Interviewer: A greasy leucine stands out among the charged and polar residues of this site on a bacterial ureidoglycolate hydrolase. The binder is a nanobody, and both chains are numbered sequentially, without antibody numbering.

The target: MNIYLFLKKGEAKGVLCKSIKVKPLNEDNFKLYGQLIKKPERSPDAEVDTHNWWNNVANLPAEDSIGVGILQVKHRDFTVTKLEQHSRTAEMLVSLKGNSILVVGKESLDNRRIERMEAFYLNSNQIIILNVDILHFVPFPLEDEAIYAVVFRSKTPDDDLEFIEFKEDINLVL

The starting nanobody: QVQLQESGGGLVQAGGSLRLSCAASGNTAGIHIMGWYRQAPGKEREFVAAIDSDGRTAYADSVKGRFTISRDNAKNTVYLQMNSLKPEDTAVYYCASNRRTYWGQGTQVTVSS

Predicted starting complex, target first:
Amino acid sequence: MNIYLFLKKGEAKGVLCKSIKVKPLNEDNFKLYGQLIKKPERSPDAEVDTHNWWNNVANLPAEDSIGVGILQVKHRDFTVTKLEQHSRTAEMLVSLKGNSILVVGKESLDNRRIERMEAFYLNSNQIIILNVDILHFVPFPLEDEAIYAVVFRSKTPDDDLEFIEFKEDINLVL
Amino acid sequence: QVQLQESGGGLVQAGGSLRLSCAASGNTAGIHIMGWYRQAPGKEREFVAAIDSDGRTAYADSVKGRFTISRDNAKNTVYLQMNSLKPEDTAVYYCASNRRTYWGQGTQVTVSS
């Protein structure tokens, strides 16, 4: 279900929707935003008694060196106050602990509106890649906290962060 | 790290057509959105059209129905087919990528009456 929201910088009348229902994440419903990484259904590229290996299950595009950060997120109200995006950087999240709600969105191609905004459960065993330009924010833990390895271009925090702040908060509904 | 090169501009009579090309080179692995903006003398640069890697398109109201954007992902190239050109389409046309992070140098389009 897509929810269209007027951008803070746009002079739009009225607020059409104030809440987003959280839904299960799968390959089909996430593919507009990125990749859900899972064990492939195809045969392993290498198979021996102790392990199976699948090469290149996903690719993280990057211009420069890749860095790994640790993101520790504490539980908070399920209220979206802002989103961020990266114009040059795809972002991989590797769950290390906890379950969360992930909010994502896409801007219109002229950058004047949020065209889609959805929320998904992000389970503790899942790995995702967010595509370049995807609106997102730090996950909302369902428990006391969640911990992620964040893998992306090393300089992204310094030179590739853009924020959109909402005039009115958006609630995530379980 | 990404270079954008426009081509195909020129002089055309009103009612005519032109096709612009924009080729991306360099570290293009992360390019998802490519598009066109234009700037007439004394005016601000304005959005014309964009296309993403999934083929989704958007157009400014002033060009809908006359301009068509397309993309060749294998060549990292986008095209702008401009039909039924009007004198008010006269501008420098700029290619841009990834939410205007990278810009080409521009190509002049002049539509004579």

How do they meet?

Designer: That leucine, the target's Leu109, lies against the binder's Ile33, Asp52 and Ala58. The binder's CDR3 loop reaches an acidic cluster, and CDR1 approaches target Glu63. All structures and outcomes here are computed, so experiments might tell a different story.

Interviewer: Each round alters the parent, the best binder so far. The first substitution is arginine 99 to leucine, in CDR3. Is it predicted to strengthen or weaken binding?

Designer: Arg99 forms salt bridges with target Glu107 and Glu162, hydrogen-bonds to Gln85 and lies against Asn111 and Asp133. The change is predicted to weaken binding. The model cannot place the variant reliably, perhaps because leucine offers these polar groups neither charge nor hydrogen bonds.

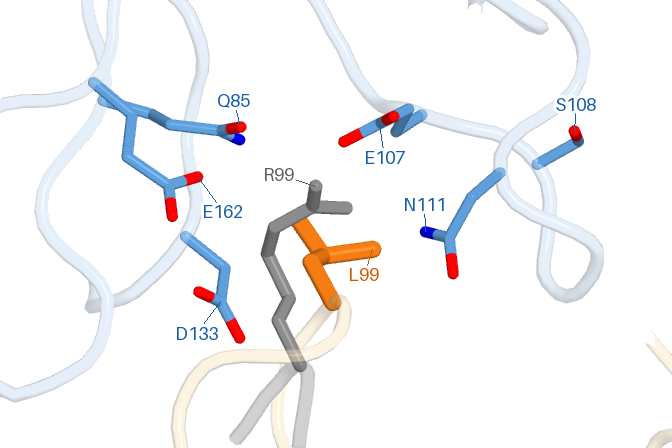
Arginine 99 to leucine near target Glu107, Asp133 and Glu162, with the old side chain gray, the new one orange and target residues blue. In every panel, a dashed line is a polar contact in that particular model; only those that persist from model to model count as bonds in the text.

Interviewer: How does glycine 30 to isoleucine, in CDR1, stack up against the parent?

Designer: Gly30 only grazes target Pro61 and Val132. The variant is ahead in predicted binding and becomes the parent. Ile30 rests on target Ala62 and Glu63, probably covering surface that glycine leaves bare.

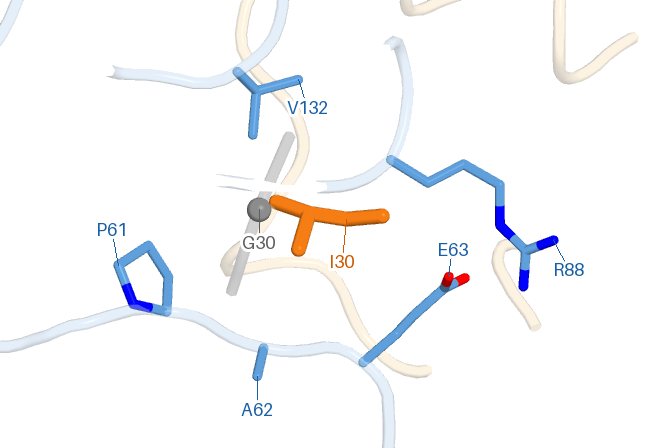
Glycine 30 to isoleucine, with target Pro61, Ala62 and Glu63.

Interviewer: Is arginine 99 to serine predicted to bring stronger binding?

Designer: It replaces the partner of target Glu107, Glu162 and Gln85. No, predicted binding weakens. Ser99 hydrogen-bonds to target Asn111 and Asp133, and binder His32 gains contacts, but serine seems too short to make up for the lost salt bridges.

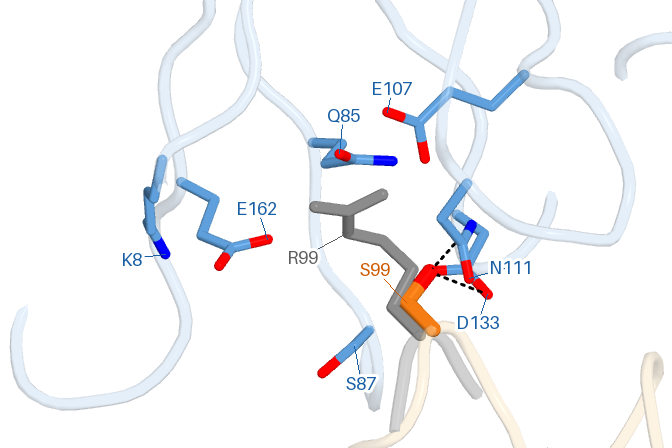
Arginine 99 to serine, with target Glu107, Asn111, Asp133 and Glu162.

Interviewer: Would arginine 99 to isoleucine strengthen or weaken modelled binding?

Designer: The same salt bridges and hydrogen bond are at stake. It is predicted to weaken binding greatly, with no dependable bound arrangement. Like leucine, this hydrocarbon side chain presumably leaves the acidic cluster without a partner.

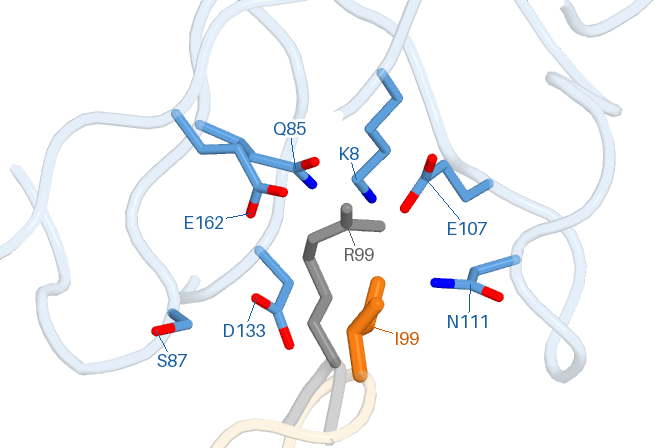
Arginine 99 to isoleucine, with target Gln85, Glu107 and Glu162.

Interviewer: How does alanine 58 to phenylalanine, in CDR2, compare?

Designer: Ala58 sits against target Leu109. The variant falls behind the parent in modelled binding. Phe58 touches both Leu109 and Asp110, so more contact is not enough. The ring may crowd that loop.

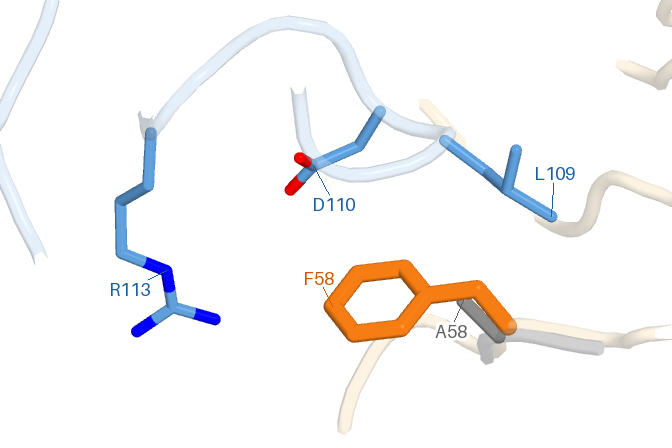
Alanine 58 to phenylalanine, with target Leu109 and Asp110.

Interviewer: Are alanine 58 to proline and tyrosine 102 to phenylalanine together expected to improve binding?

Designer: Ala58 touches target Leu109, while Tyr102 in CDR3 hydrogen-bonds to target Glu63 and Arg88 and leans on the latter. No, predicted binding is far weaker, and the placement is uncertain. Proline may distort the backbone, and phenylalanine lacks the hydroxyl, but this round cannot separate those effects.

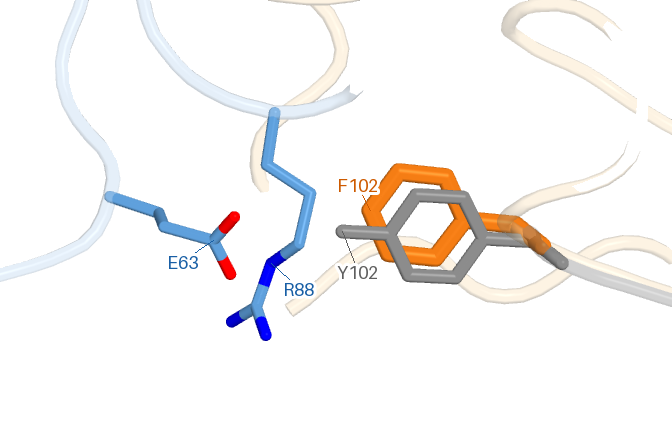
Tyrosine 102 to phenylalanine, with target Glu63 and Arg88.

Interviewer: Next come asparagine 27 to serine, asparagine 98 to aspartate and arginine 100 to tyrosine. Is the prediction stronger or weaker?

Designer: Asn27 hydrogen-bonds to the target backbone at Ala62, Asn98 does so at Ser87, and Arg100 skims target Asn111. Binding is predicted to be much weaker, and no convincing complex emerges. Disturbing those backbone bonds, or adding negative charge near an acidic patch, could be responsible.

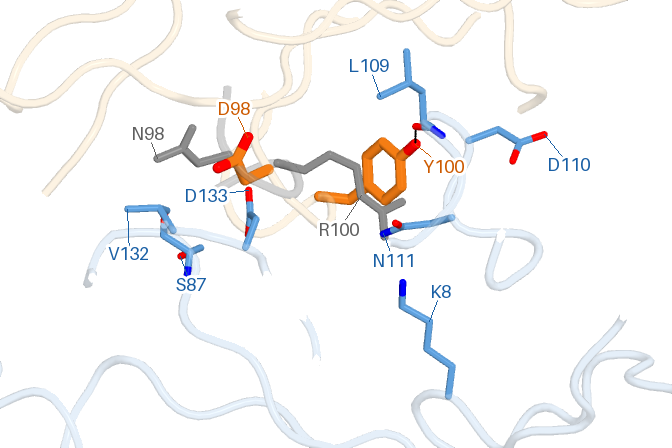
Arginine 100 to tyrosine and asparagine 98 to aspartate, with target Ser87, Asn111 and Asp133.

Interviewer: Where do histidine 32 to asparagine and arginine 100 to threonine leave the design?

Designer: His32 in CDR1 brushes target Val132 and Asp133, and Arg100 brushes Asn111. The pair comes out ahead in the predictions, and both are kept. Asn32 hydrogen-bonds to target Asp133, while Thr100 makes no lasting contact. Binder Arg99 gives up its bond to Gln85 but gains one to Asn111 and a salt bridge with Asp133. Better pairing of that aspartate may explain the gain, though neither substitution is isolated.

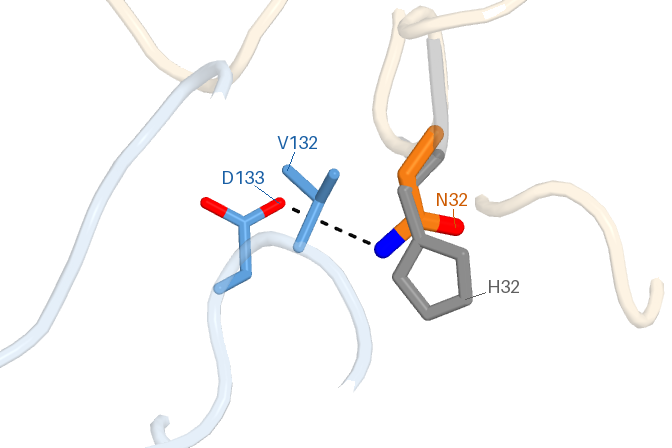
Histidine 32 to asparagine, with target Val132 and Asp133.

Interviewer: Is computed binding stronger with methionine 34 to arginine and threonine 57 to isoleucine?

Designer: Met34 has no persistent target contact, and Thr57 just reaches target Leu109. No, predicted binding matches the parent, which stays. Arg34 forms a salt bridge with target Asp133 as binder Arg99 loses its own, so the gain and loss may cancel. Ile57 still only grazes the leucine.

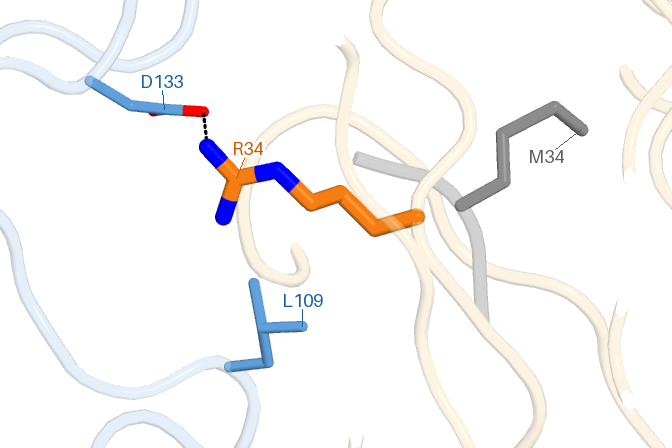
Methionine 34 to arginine, with target Leu109 and Asp133.

Interviewer: Are serine 53 to asparagine and threonine 57 to isoleucine predicted to strengthen or weaken binding?

Designer: Ser53 in CDR2 makes no regular contact, and Thr57 skims target Leu109. Neither; predicted binding stays about the same, and the parent stands. The new side chains engage no more than the old, suggesting that both positions are peripheral.

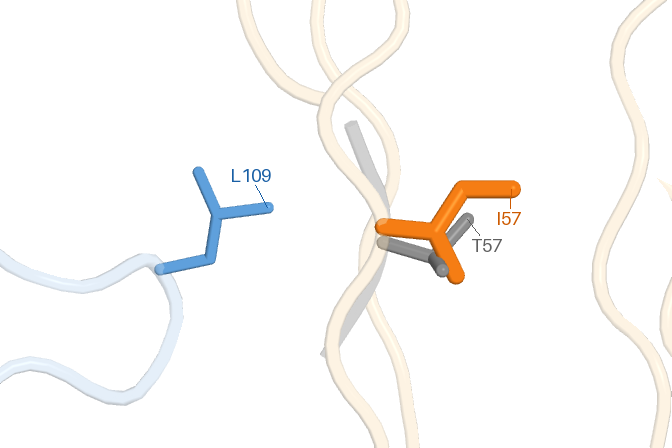
Threonine 57 to isoleucine, with target Leu109.

Interviewer: How do isoleucine 33 to serine, threonine 57 to isoleucine and alanine 58 to serine stack up?

Designer: Ile33 and Ala58 press against target Leu109, with Thr57 at its edge. The variant is ahead in computed binding and becomes the parent. Ser58 keeps the leucine contact, Ser33 and Ile57 touch it only lightly, and binder Thr101 now settles against target Ser87 and Arg88. Less bulk at 33 may let the binder seat better, but no single substitution can claim the credit.

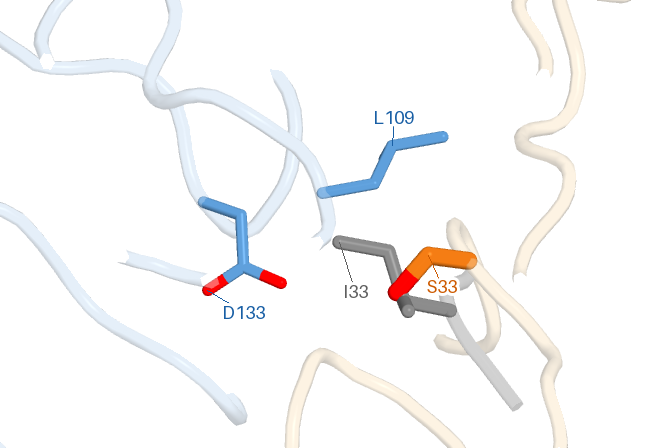
Isoleucine 33 to serine, with target Leu109 and Asp133.

Interviewer: Does aspartate 54 to tyrosine, in CDR2, tighten modelled binding?

Designer: Asp54 forms a salt bridge with target Lys106. No, binding is predicted to weaken. Tyr54 hydrogen-bonds to target Asn131 instead, apparently a poor trade for the charge pair.

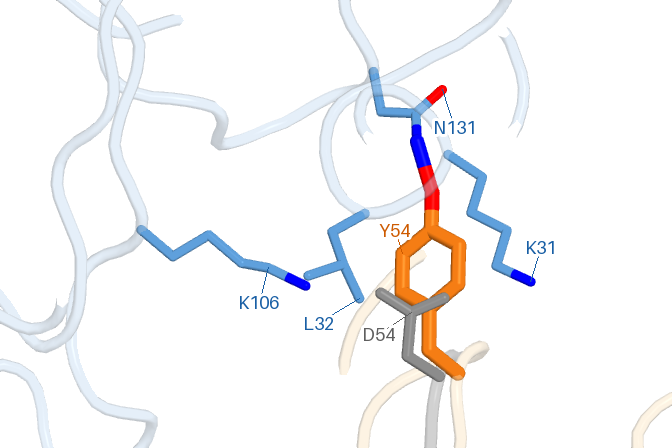
Aspartate 54 to tyrosine, with target Lys106 and Asn131.

Interviewer: What is expected of arginine 99 to tyrosine, threonine 101 to histidine and tyrosine 102 to glutamate?

Designer: On the target, Arg99 pairs with Glu107, Asp133 and Glu162, Thr101 bonds to Ser87, and Tyr102 bonds to Glu63. Thr101 and Tyr102 also lean on Arg88. The set is predicted to weaken binding. Tyr99 bonds to the Glu107 backbone and lies against Leu109, Asn111 and Asp133. His101 keeps Ser87 but leaves Arg88, and Glu102 holds nothing steadily. Those losses or the missing salt bridges could explain it.

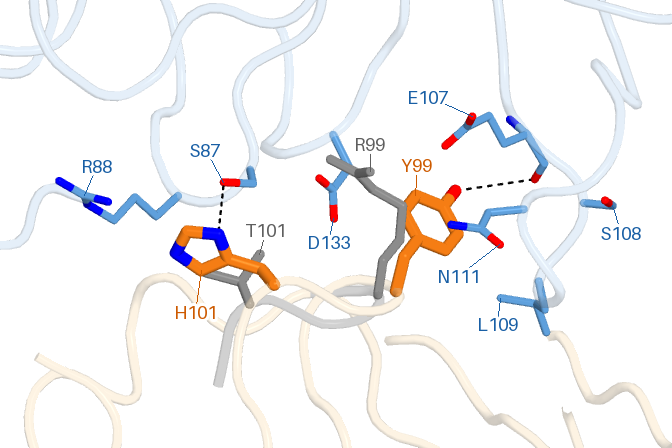
Arginine 99 to tyrosine and threonine 101 to histidine, with target Ser87, Arg88, Glu107 and Asp133.

Interviewer: How does arginine 99 to tyrosine fare with tyrosine 102 to phenylalanine?

Designer: Again Arg99 holds the acidic cluster, and Tyr102 touches target Glu63 and Arg88. Predicted binding is roughly level, so the parent stays. Tyr99 repeats its backbone bond and broad packing, apparently standing in for the salt bridges, and Phe102 stays on Arg88. That points to positions 101 and 102 for the previous round's loss, and toward the proline in the earlier pairing with Phe102.

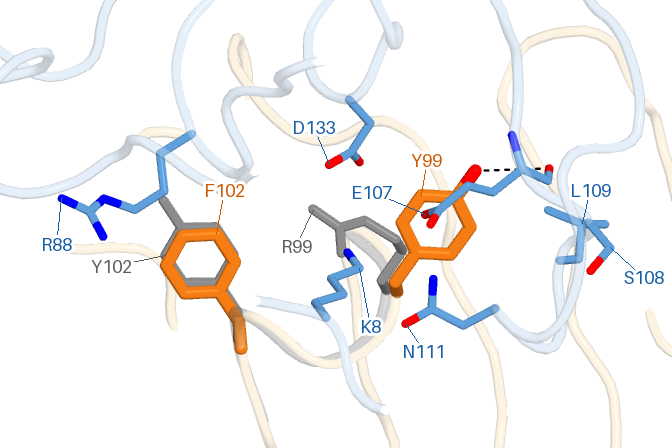
Arginine 99 to tyrosine and tyrosine 102 to phenylalanine, with target Arg88, Glu107 and Leu109.

Interviewer: Are asparagine 27 to lysine, isoleucine 30 to tyrosine and arginine 56 to lysine predicted to bring stronger binding?

Designer: Asn27 and Ile30 cover the target loop from Pro61 to Glu63. Arg56 pairs with target Glu115, bonds to the Glu107 backbone and rests on Leu109. No, predicted binding drops sharply. Lys27 and Tyr30 still hold their loop, but Lys56 keeps only the Glu115 salt bridge, and binder Asp52 and Asp54 both lose target Lys106. The weakened CDR2 network is a plausible cause, though not an isolated one.

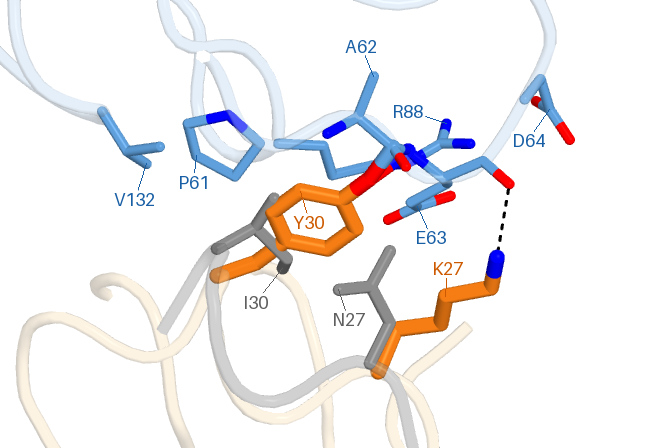
Isoleucine 30 to tyrosine and asparagine 27 to lysine, with target Pro61, Ala62 and Glu63.

Interviewer: Is isoleucine 30 to glutamate predicted to help or hurt?

Designer: Ile30 lies across target Pro61, Ala62 and Glu63. The change is predicted to hurt binding. Glu30 puts a negative charge beside Glu63, and the likely repulsion may be why binder Asn27 and Tyr102 lose their hydrogen bonds to that loop.

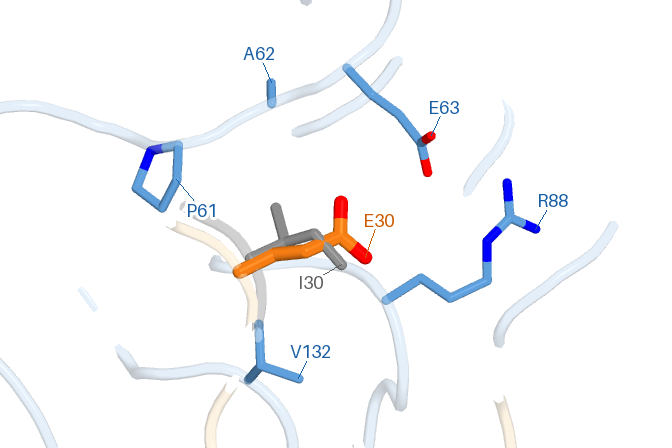
Isoleucine 30 to glutamate, with target Pro61, Ala62 and Glu63.

Interviewer: How do asparagine 32 to glutamine and tyrosine 102 to valine compare?

Designer: In this parent Asn32 only brushes target Val132 and Asp133, while Tyr102 touches Glu63 and Arg88. Modelled binding is about level, and neither is kept. Val102 loses its hold, but Gln32 meets target Val132 and binder Ile30 reaches Arg88, which may compensate.

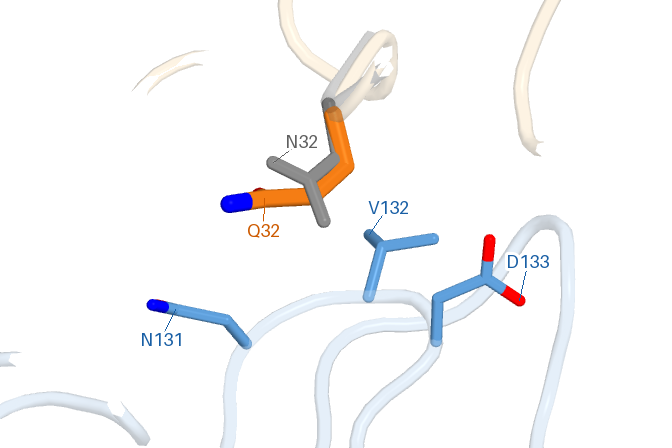
Asparagine 32 to glutamine, with target Val132 and Asp133.

Interviewer: Are asparagine 32 to aspartate, arginine 56 to histidine and arginine 99 to tryptophan expected to strengthen binding?

Designer: Asn32 sits by target Asp133, Arg56 pairs with Glu115, and Arg99 with the acidic cluster. No, binding is predicted to be far weaker, with no trustworthy placement. Removing both arginines while adding an acid probably clashes with this negative surface, although the individual effects are unknown.

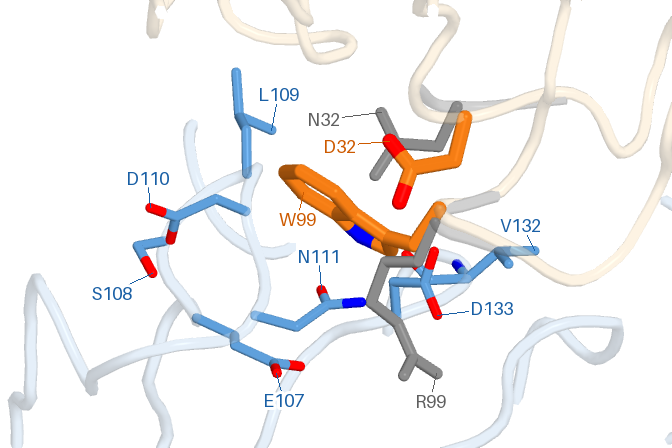
Arginine 99 to tryptophan and asparagine 32 to aspartate, laid onto the earlier design's pose near target Glu107, Asn111 and Asp133.

Interviewer: Which design is best overall?

Designer: The parent from round eleven, carrying Ile30, Asn32, Ser33, Ile57, Ser58 and Thr100. It is predicted to bind far better than the start, with moderate confidence in its interface.

Its sequence: QVQLQESGGGLVQAGGSLRLSCAASGNTAIINSMGWYRQAPGKEREFVAAIDSDGRISYADSVKGRFTISRDNAKNTVYLQMNSLKPEDTAVYYCASNRTTYWGQGTQVTVSS

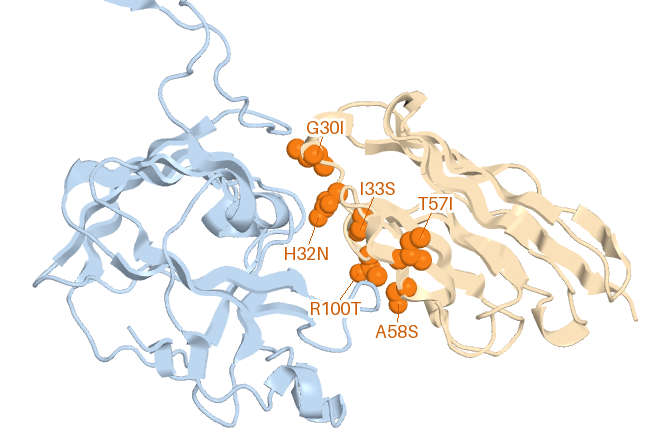
The whole final complex, with the target pale blue, the binder pale orange and side chains that differ from the start as orange spheres.

Interviewer: What does this target want from a binder?

Designer: The predictions favor a long side chain with a hydrogen-bonding tip at binder position 99, facing target Glu107, Asp133 and Glu162. Arginine serves, and tyrosine holds level alongside Phe102, whereas leucine, isoleucine and serine fall short. They favor isoleucine at 30 against the Pro61 to Glu63 loop, and a small residue at 58, which joins binder Phe47 and Ala50 around target Leu109.

The best design also keeps Asp52 and Asp54 for target Lys106, Arg56 for Glu115, and Asn27, Asn98 and Thr101 for hydrogen bonds at Ala62 and Ser87. Binder positions 53, 57 and 102 look more forgiving. The predictions argue against bulk, and probably proline, at 58, against giving up the acid at 54, and against negative charge beside target Glu63 or, less certainly, Asp133.